A nanobody against a molybdopterin synthase sulfur carrier

The target is the sulfur carrier subunit of molybdopterin synthase from Halobacteriales.

Target sequence: MAGDDATVTVEFYGTVRDAIGEKAVERDVASGTSVGAALQAIARDHPDLSALLFTSEERLRPHVNISRNGVPVRELDGPETALEPDDTVTVAPSVSGGSGGAR

Starting nanobody: EVQLAESGGGLVEPGGSLRLSCAASGRTVSDDNLGWGRQAPGKQRELVATINSRGRTNYVDSVKGRFTISRDNAKNTVYLQMNSLKPEDTAVYYCNALSIEGDDPFERSWGQGTQVTVSS

Modelled complex:
């Protein structure tokens, strides 16, 4: 792979961060790799993360919150959103039941 | 939580430069994804530049090559160097932080903003 790799940063939040044990990882992917494919590659090394992000059929769960460069991927091409060099992906669990309980 | 204080805005002629600063207080932001957004009159606020915890930067196309975001974690501060300013850059500029430790994992904390006006 001669010079067309894209280094992307994936930042993890909430229970997703707990599952992987890291706040963020950097990963080299081929330019144009989808967000879903990049997350699959990371999840291969982290079984607890895989269970949170993917169904048993290896499809990305629809209520996992993912953004690229601050834009939620549901406003882009979803899991098929293409990655470019220096992209930042953020991944968080679905937030349910509203904010903060007693607030 | 975090308080963000922007400075450096003002009136400038087209082609000019400004440097915005944003001091964070209340906690350290060195692990945070930091950024600058802007809101022009009658428009929604948009992110224009981000810098992640690993120092990688991203820009919207309209500012690439003209704006540079940077961070100084020792000073708990983020900067936006704006060069080759155009009238369409006129907006209130807001510093922001995407807190890894926040209750809502996609909520950004925003400052109060600093006005940038590029005169025509």
């Amino acid at each position: 792979m001669a010079g067309d790799d894209a280094t992307v940063t994936v930042e993890f939040y909430g229970t997703v961060r707990d599952a992987i044990g890291e706040k963020a990882v950097e990963r080299d992917v081929a330019s144009g790799t989808s967000v879903g494919a990049a997350l699959q590659a990371i999840a291969r090394d982290h079984p607890d993360l895989s269970a949170l992000l993917f169904t048993s059929e290896e499809r990305l769960r629809p209520h996992v919150n993912i953004s690229r460069n601050g834009v939620p991927v549901r406003e882009l091409d979803g899991p098929e959103t293409a990655l470019e060099p220096d992209d930042t992906v953020t991944v968080a669990p679905s937030v349910s039941g509203g904010s903060g309980g007693a607030r | 939580e975090v308080q963000l204080a922007e400075s450096g805005g003002g009136l400038v002629e087209p082609g000019g430069s400004l440097r915005l600063s944003c001091a964070a207080s209340g906690r350290t932001v060195s692990d945070d994804n930091l950024g600058w957004g802007r809101q022009a009159p009658g428009k929604q606020r948009e992110l224009v530049a981000t810098i992640n915890s690993r120092g990688r930067t991203n820009y919207v196309d309209s500012v690439k090559g003209r704006f540079t975001i940077s961070r100084d974690n020792a000073k708990n501060t983020v900067y936006l160097q704006m060069n080759s300013l155009k009238p369409e850059d006129t907006a209130v500029y807001y510093c922001n932080a995407l807190s890894i430790e926040g209750d809502d994992p996609f909520e950004r904390s925003w400052g109060q903003g600093t006005q940038v006006t590029v005169s025509s």

The site spans a strand face bearing the target's Glu11, Tyr13 and Thr88, neighbouring loops, and the helical Arg17. Numbering is sequential along each chain, not by antibody convention. All structures and binding outcomes here are computed, not measured. Each trial alters the running best, initially the starting nanobody, and its swaps are kept only if they improve on it.

Problem 1. What do Ser53→Lys and Arg56→Asn in CDR2 do alongside Glu101→Asp in CDR3?

Solution. Predicted binding is much weaker. The original residues give, respectively, a hydrogen bond to the target's Glu11, salt bridges to its Glu26 and Asp86, and a salt bridge to its Arg17. The variant has no reliable pose, and no single swap can be blamed.

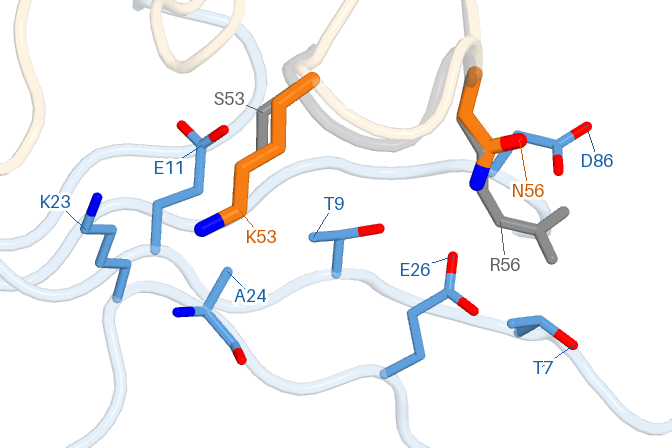
Arg56→Asn and Ser53→Lys overlaid on the earlier pose near the target's Glu11, Glu26 and Asp86, with old side chains gray, new ones orange and target residues blue. The close-ups each come from a single predicted structure, whose polar contacts are dashed; the text goes by what most predictions agree on, which may be fewer bonds.

Problem 2. How does Asn52→Leu in CDR2 fare?

Solution. Predicted binding is about the same, so Asn52 stays. Asparagine hydrogen-bonds to the target's Thr9 and Thr88, whereas leucine only packs against Thr88. The pose shifts, losing contacts with the target's Lys23 and Gly70 but gaining hydrogen bonds to its Tyr13 and Asn69 backbone, which may compensate.

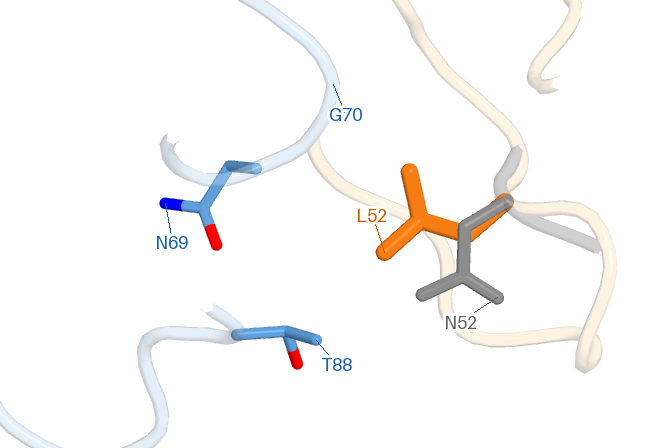
Asn52→Leu in the new pose, with the target's Asn69, Gly70 and Thr88.

Problem 3. What follows from Asn58→Gly in CDR2?

Solution. The variant underperforms badly in silico. Asn58 rests against the target's Asn69 and hydrogen-bonds to it. Glycine has no side chain to do either, which may be why no dependable pose emerges.

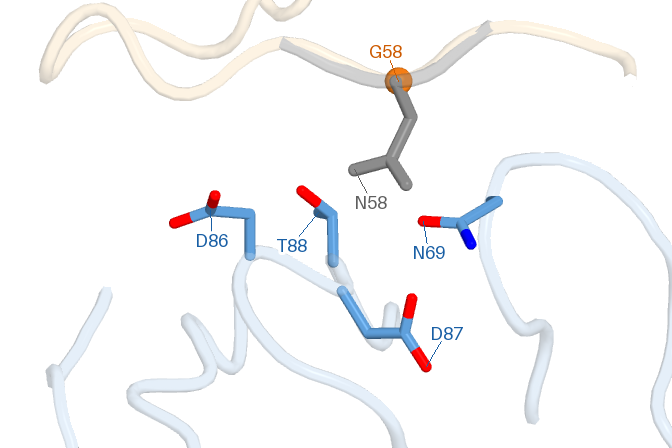
Asn58→Gly on the earlier pose, near the target's Asn69 and Asp87.

Problem 4. What is the effect of Pro105→Phe in CDR3?

Solution. Predicted binding becomes far weaker. Pro105 nestles against the target's Ala92 and Val95, while the variant cannot be placed with confidence. Phenylalanine may be too bulky, or the loop may need proline's rigidity.

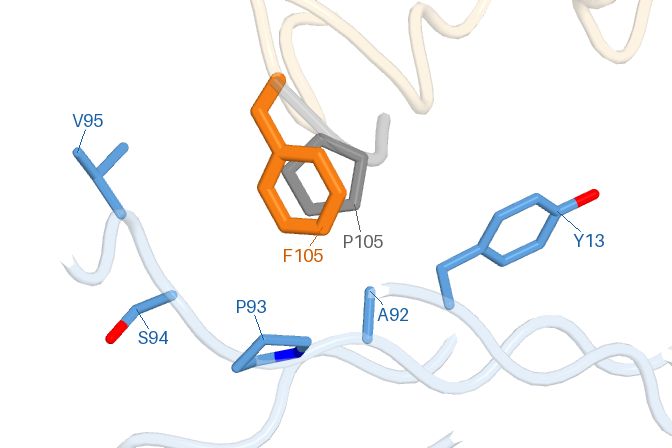
Pro105→Phe beside the target's Tyr13, Ala92 and Val95.

Problem 5. How does Gly102→Thr in CDR3 compare?

Solution. It outperforms in silico and becomes the running best. Glycine makes no lasting contact, but threonine packs against the target's Tyr13. A small side chain plausibly covers some of that ring while steadying the loop.

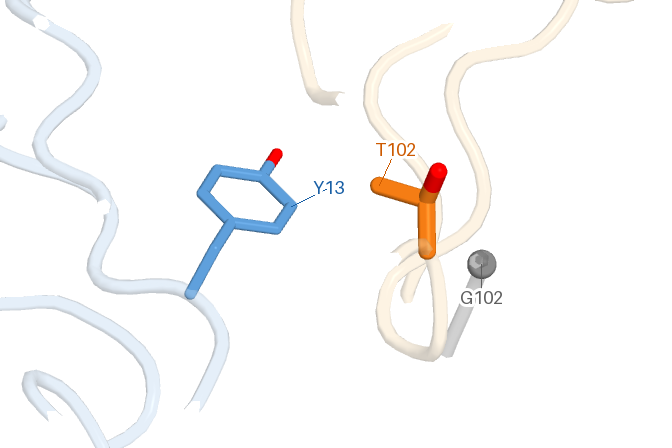
Gly102→Thr beside the target's Tyr13.

Problem 6. What happens with Thr50→Asn and Thr57→Met in CDR2?

Solution. Predicted binding is stronger, and both swaps are kept. Asn50 brushes the target's Asn69, where threonine had no steady contact, and residue 57 only grazes the target's Asp86 before and after. The gain may be indirect: the binder's Asn58 trades a hydrogen bond to the target's Asp87 for one to the Asp86 backbone, and its Pro105 gains packing against the target's Thr90. Neither swap can claim the credit alone.

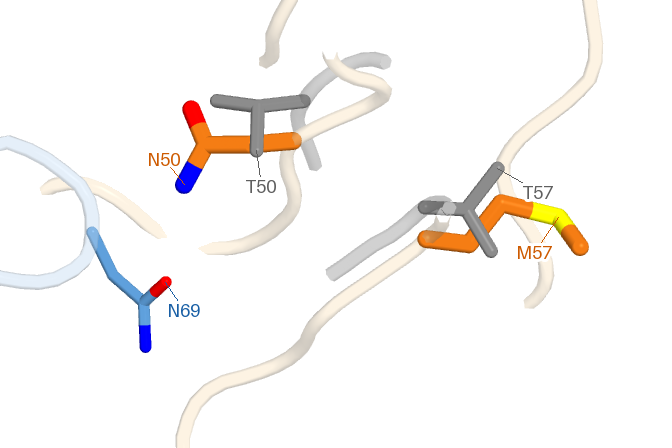
Thr50→Asn and Thr57→Met, with the target's Asn69.

Problem 7. What if Met57→Thr in CDR2 accompanies Asp104→Leu in CDR3?

Solution. The pair underperforms severely in silico, with no trustworthy pose. Met57 only skims the target's Asp86 and Asp104 has no regular partner, so the contacts do not explain the loss.

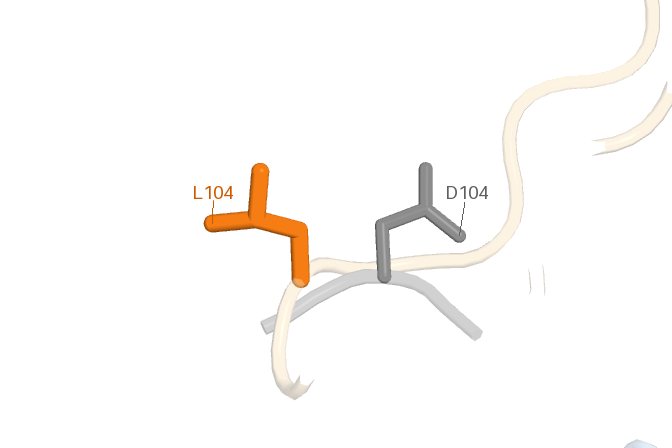
Asp104→Leu, with no target residue close enough to draw.

Problem 8. How do Val29→Ile in CDR1 and Leu98→Lys in CDR3 fare?

Solution. Predicted binding is much weaker. Residue 29 has no steady contact in either form. Leu98 grazes the target's Tyr13, and lysine lightly touches its Glu11, Tyr13 and Thr90. A charge without a firm partner may be costly, though the two swaps are not separated.

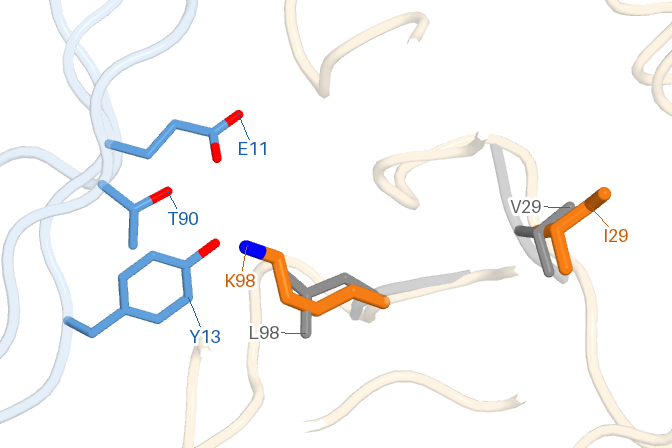
Leu98→Lys and Val29→Ile, with the target's Glu11, Tyr13 and Thr90.

Problem 9. What does Asp104→Leu do alone?

Solution. It underperforms by a wide margin in silico, leaving the pose uncertain. Asp104 has no steady target contact to lose, so an effect on the shape of CDR3 is one possible cause.

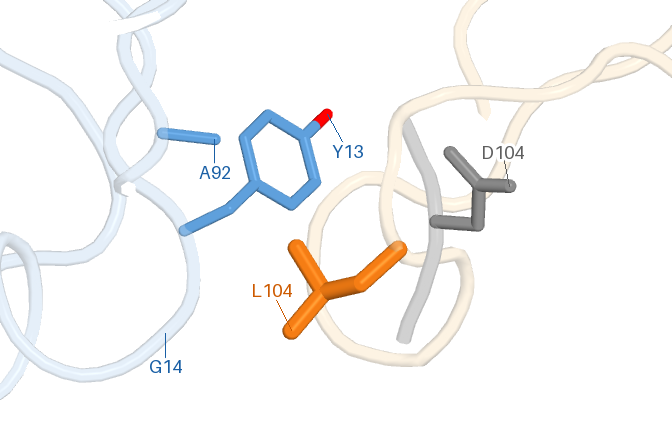
Asp104→Leu on the earlier pose, near the target's Tyr13, Gly14 and Ala92.

Problem 10. What comes of Asn33→Thr in CDR1 with Asn50→Phe in CDR2?

Solution. Predicted binding is far weaker, and no convincing pose forms. Asn33 hydrogen-bonds to the target's Glu11, which the shorter threonine may not reach. Phenylalanine could also crowd the target's Asn69, which Asn50 just touches. Either might be responsible.

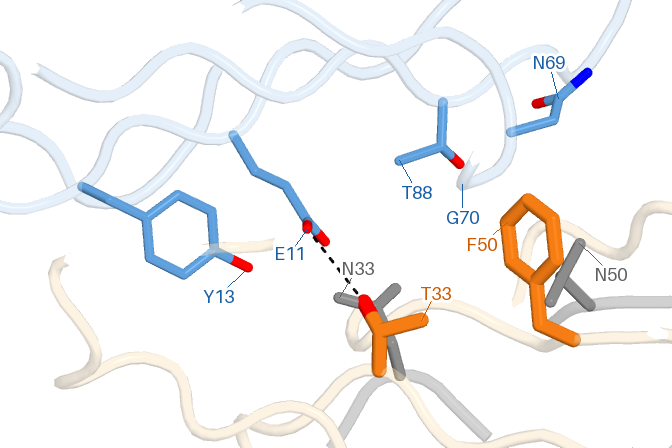
Asn33→Thr and Asn50→Phe near the target's Glu11, Tyr13 and Asn69.

Problem 11. What happens when Val29→Ile, Leu98→Lys and Asp104→Leu are combined?

Solution. Together they outperform the running best in silico, and all three are carried forward. Lys98 now hydrogen-bonds to the target's Thr90, replacing leucine's slight touch on Tyr13, while residues 29 and 104 still lack steady contacts. The binder's Leu47 gains packing against the target's Ala102, its Phe106 against Ala92, and its Glu107 forms a salt bridge with Arg103. Some CDR2 contacts with the target's Thr9 and Glu11 disappear.

The same swaps were harmful when split between trials 8 and 9, so their effects depend on one another. Perhaps Leu104 lets CDR3 settle where the lysine finds a partner.

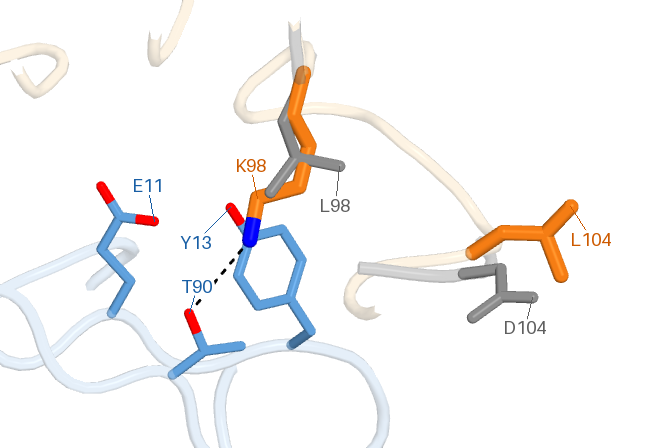
Leu98→Lys and Asp104→Leu, with the target's Glu11, Tyr13 and Thr90.

Problem 12. How does Arg56→Phe in CDR2 fare with Ile100→Tyr and Pro105→Glu in CDR3?

Solution. Predicted binding is much weaker, without a reliable pose. Phenylalanine cannot replace Arg56's salt bridges to the target's Glu26 and Asp86. Ile100 packs against the target's Glu11 and Lys23, and Pro105 now against its Tyr13, so three contact points change at once and their effects cannot be separated.

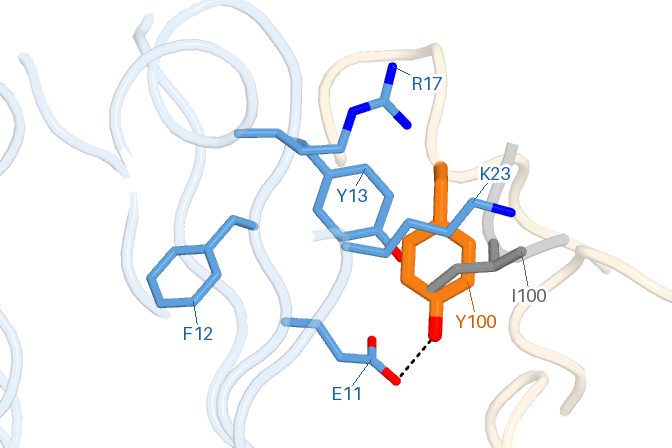
Ile100→Tyr among the target's Glu11, Tyr13, Arg17 and Lys23.

Problem 13. What does Asn58→Gly do in the present running best?

Solution. Again it underperforms heavily in silico, with no secure pose. Asn58 here hydrogen-bonds to both the target's Asn69 and its Asp86 backbone. The same result in two backgrounds suggests that this side chain is an anchor.

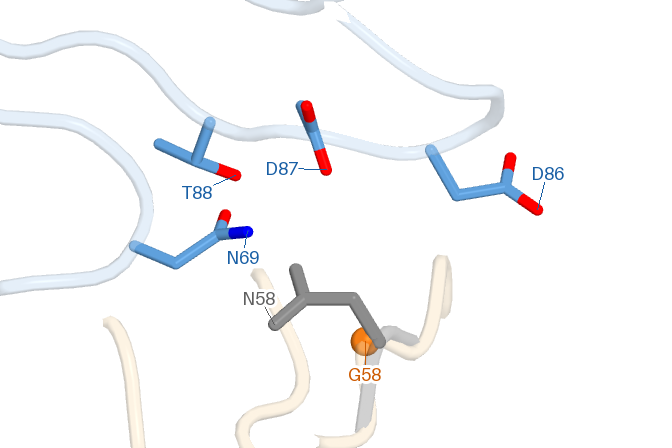
Asn58→Gly on the earlier pose, near the target's Asn69 and Asp86.

Problem 14. What is the result of Thr102→Ile in CDR3?

Solution. Predicted binding is far weaker, and the pose is unresolved. Thr102 packs against the target's Tyr13. Isoleucine is similarly branched but larger and without a hydroxyl. Since glycine was tolerated and threonine did better, the spot may suit only a small or polar residue.

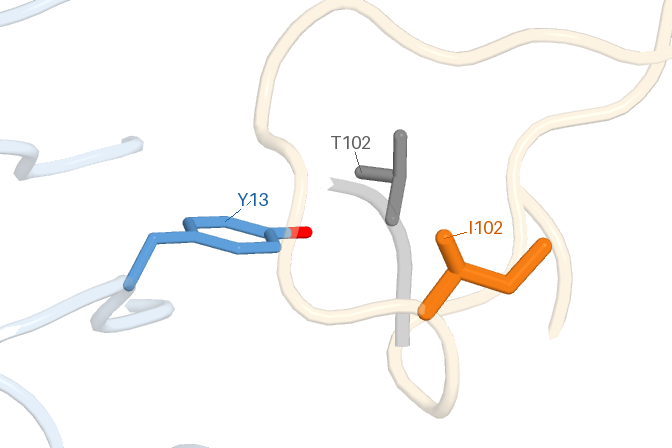
Thr102→Ile beside the target's Tyr13.

Problem 15. What do Ser99→Ile, Glu101→Gln and Arg108→Trp do in CDR3?

Solution. The trio underperforms greatly in silico and yields no credible pose. Glutamine lacks the charge behind Glu101's salt bridges to the target's Arg17 and Lys23. Bulkier residues also replace Ser99, which grazes the target's Tyr13, and Arg108, which lies against its Arg103. The lost charge is a plausible but untested cause.

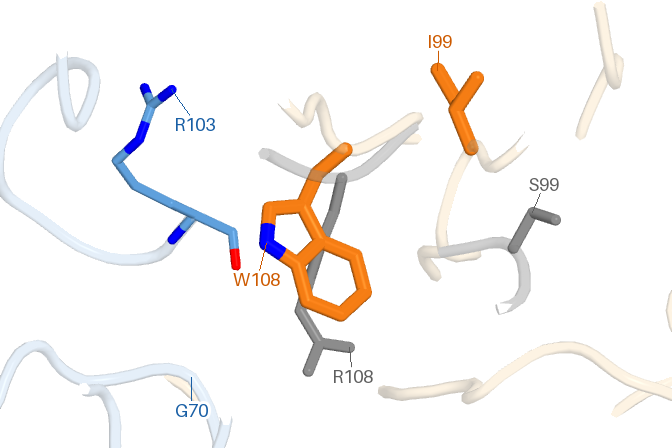
Arg108→Trp and Ser99→Ile on the earlier pose, with the target's Gly70 and Arg103.

Problem 16. How do Lys98→Leu, Thr102→Ser and Pro105→Ser in CDR3 compare?

Solution. Predicted binding is much weaker, with no settled pose. Leucine cannot make Lys98's hydrogen bond to the target's Thr90, and serines offer its Tyr13 less surface than Thr102 and Pro105 do. Any of these may contribute.

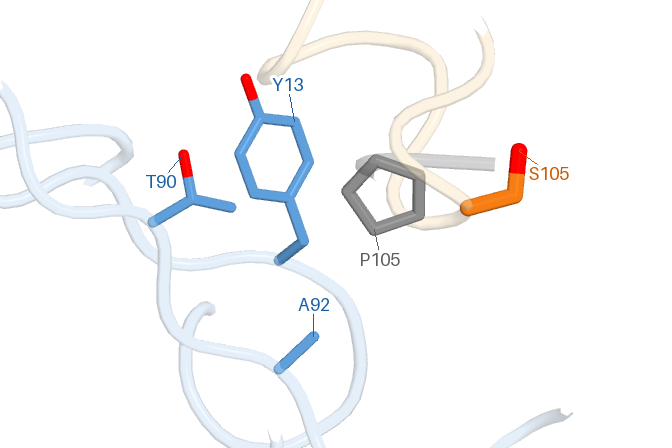
Pro105→Ser on the earlier pose, near the target's Tyr13, Thr90 and Ala92.

Problem 17. What does Ile100→Tyr do alone?

Solution. It underperforms markedly in silico, with no dependable pose. Ile100 fits against the target's Glu11 and Lys23 and makes a backbone hydrogen bond with its Arg17. Tyrosine's ring is probably too large here. This swap could by itself account for trial 12, leaving the other two swaps there unjudged.

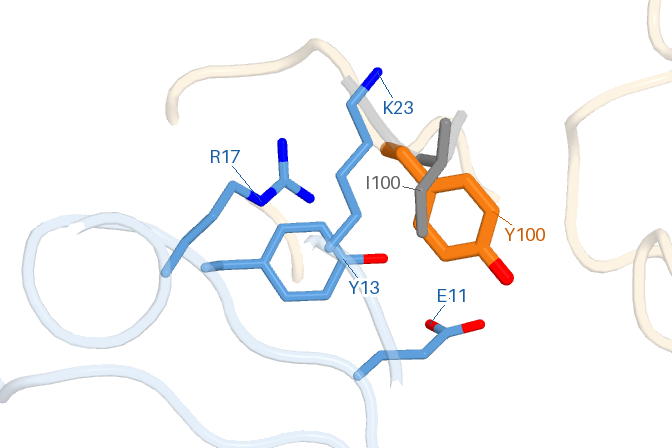
Ile100→Tyr on the earlier pose, near the target's Glu11, Arg17 and Lys23.

The overall best is the design from trial 11, carrying Val29→Ile, Thr50→Asn, Thr57→Met, Leu98→Lys, Gly102→Thr and Asp104→Leu. Its predicted binding is far stronger than the starting nanobody's, and its modelled interface is confident.

Final sequence: EVQLAESGGGLVEPGGSLRLSCAASGRTISDDNLGWGRQAPGKQRELVANINSRGRMNYVDSVKGRFTISRDNAKNTVYLQMNSLKPEDTAVYYCNAKSIETDLPFERSWGQGTQVTVSS

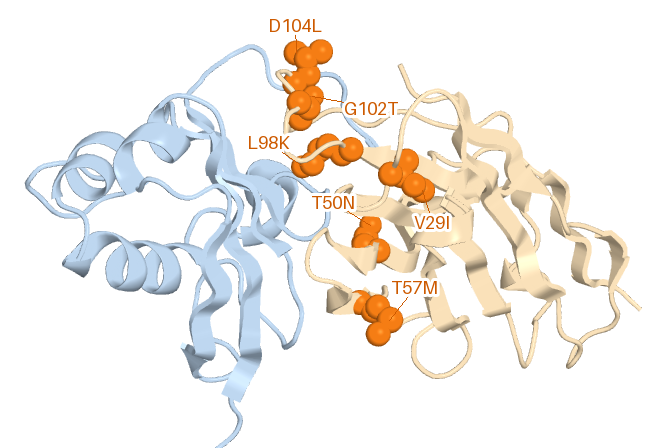
The final complex, with the target pale blue, the binder pale orange and side chains that differ from the start as orange spheres.

For this target, the predictions favor compact packing surrounded by matched polar groups. Single swaps support keeping the binder's Asn58 as a hydrogen-bonding amide at the target's Asn69, Ile100 as an aliphatic group against Glu11 and Lys23, and Thr102 and Pro105 as compact residues, both ending up against Tyr13. Lys98 reaches the target's Thr90, but is favored only in company with Ile29 and Leu104.

The modelled interface also pairs the binder's Arg56 with the target's acidic Glu26 and Asp86, Glu101 with the basic Arg17 and Lys23, Glu107 with Arg103, and Lys64 with Glu84. The binder's Asn33 hydrogen-bonds to the target's Glu11, and its Phe106 covers the strands around Ser67 and Ala92. None of these was varied alone, so their importance is less certain. The binder's position 52 accepts asparagine or leucine.

The predictions disfavor glycine at binder position 58, aromatic rings at 100 or 105, isoleucine at 102, and taking Leu104 or the Ile29 and Lys98 pair without the other.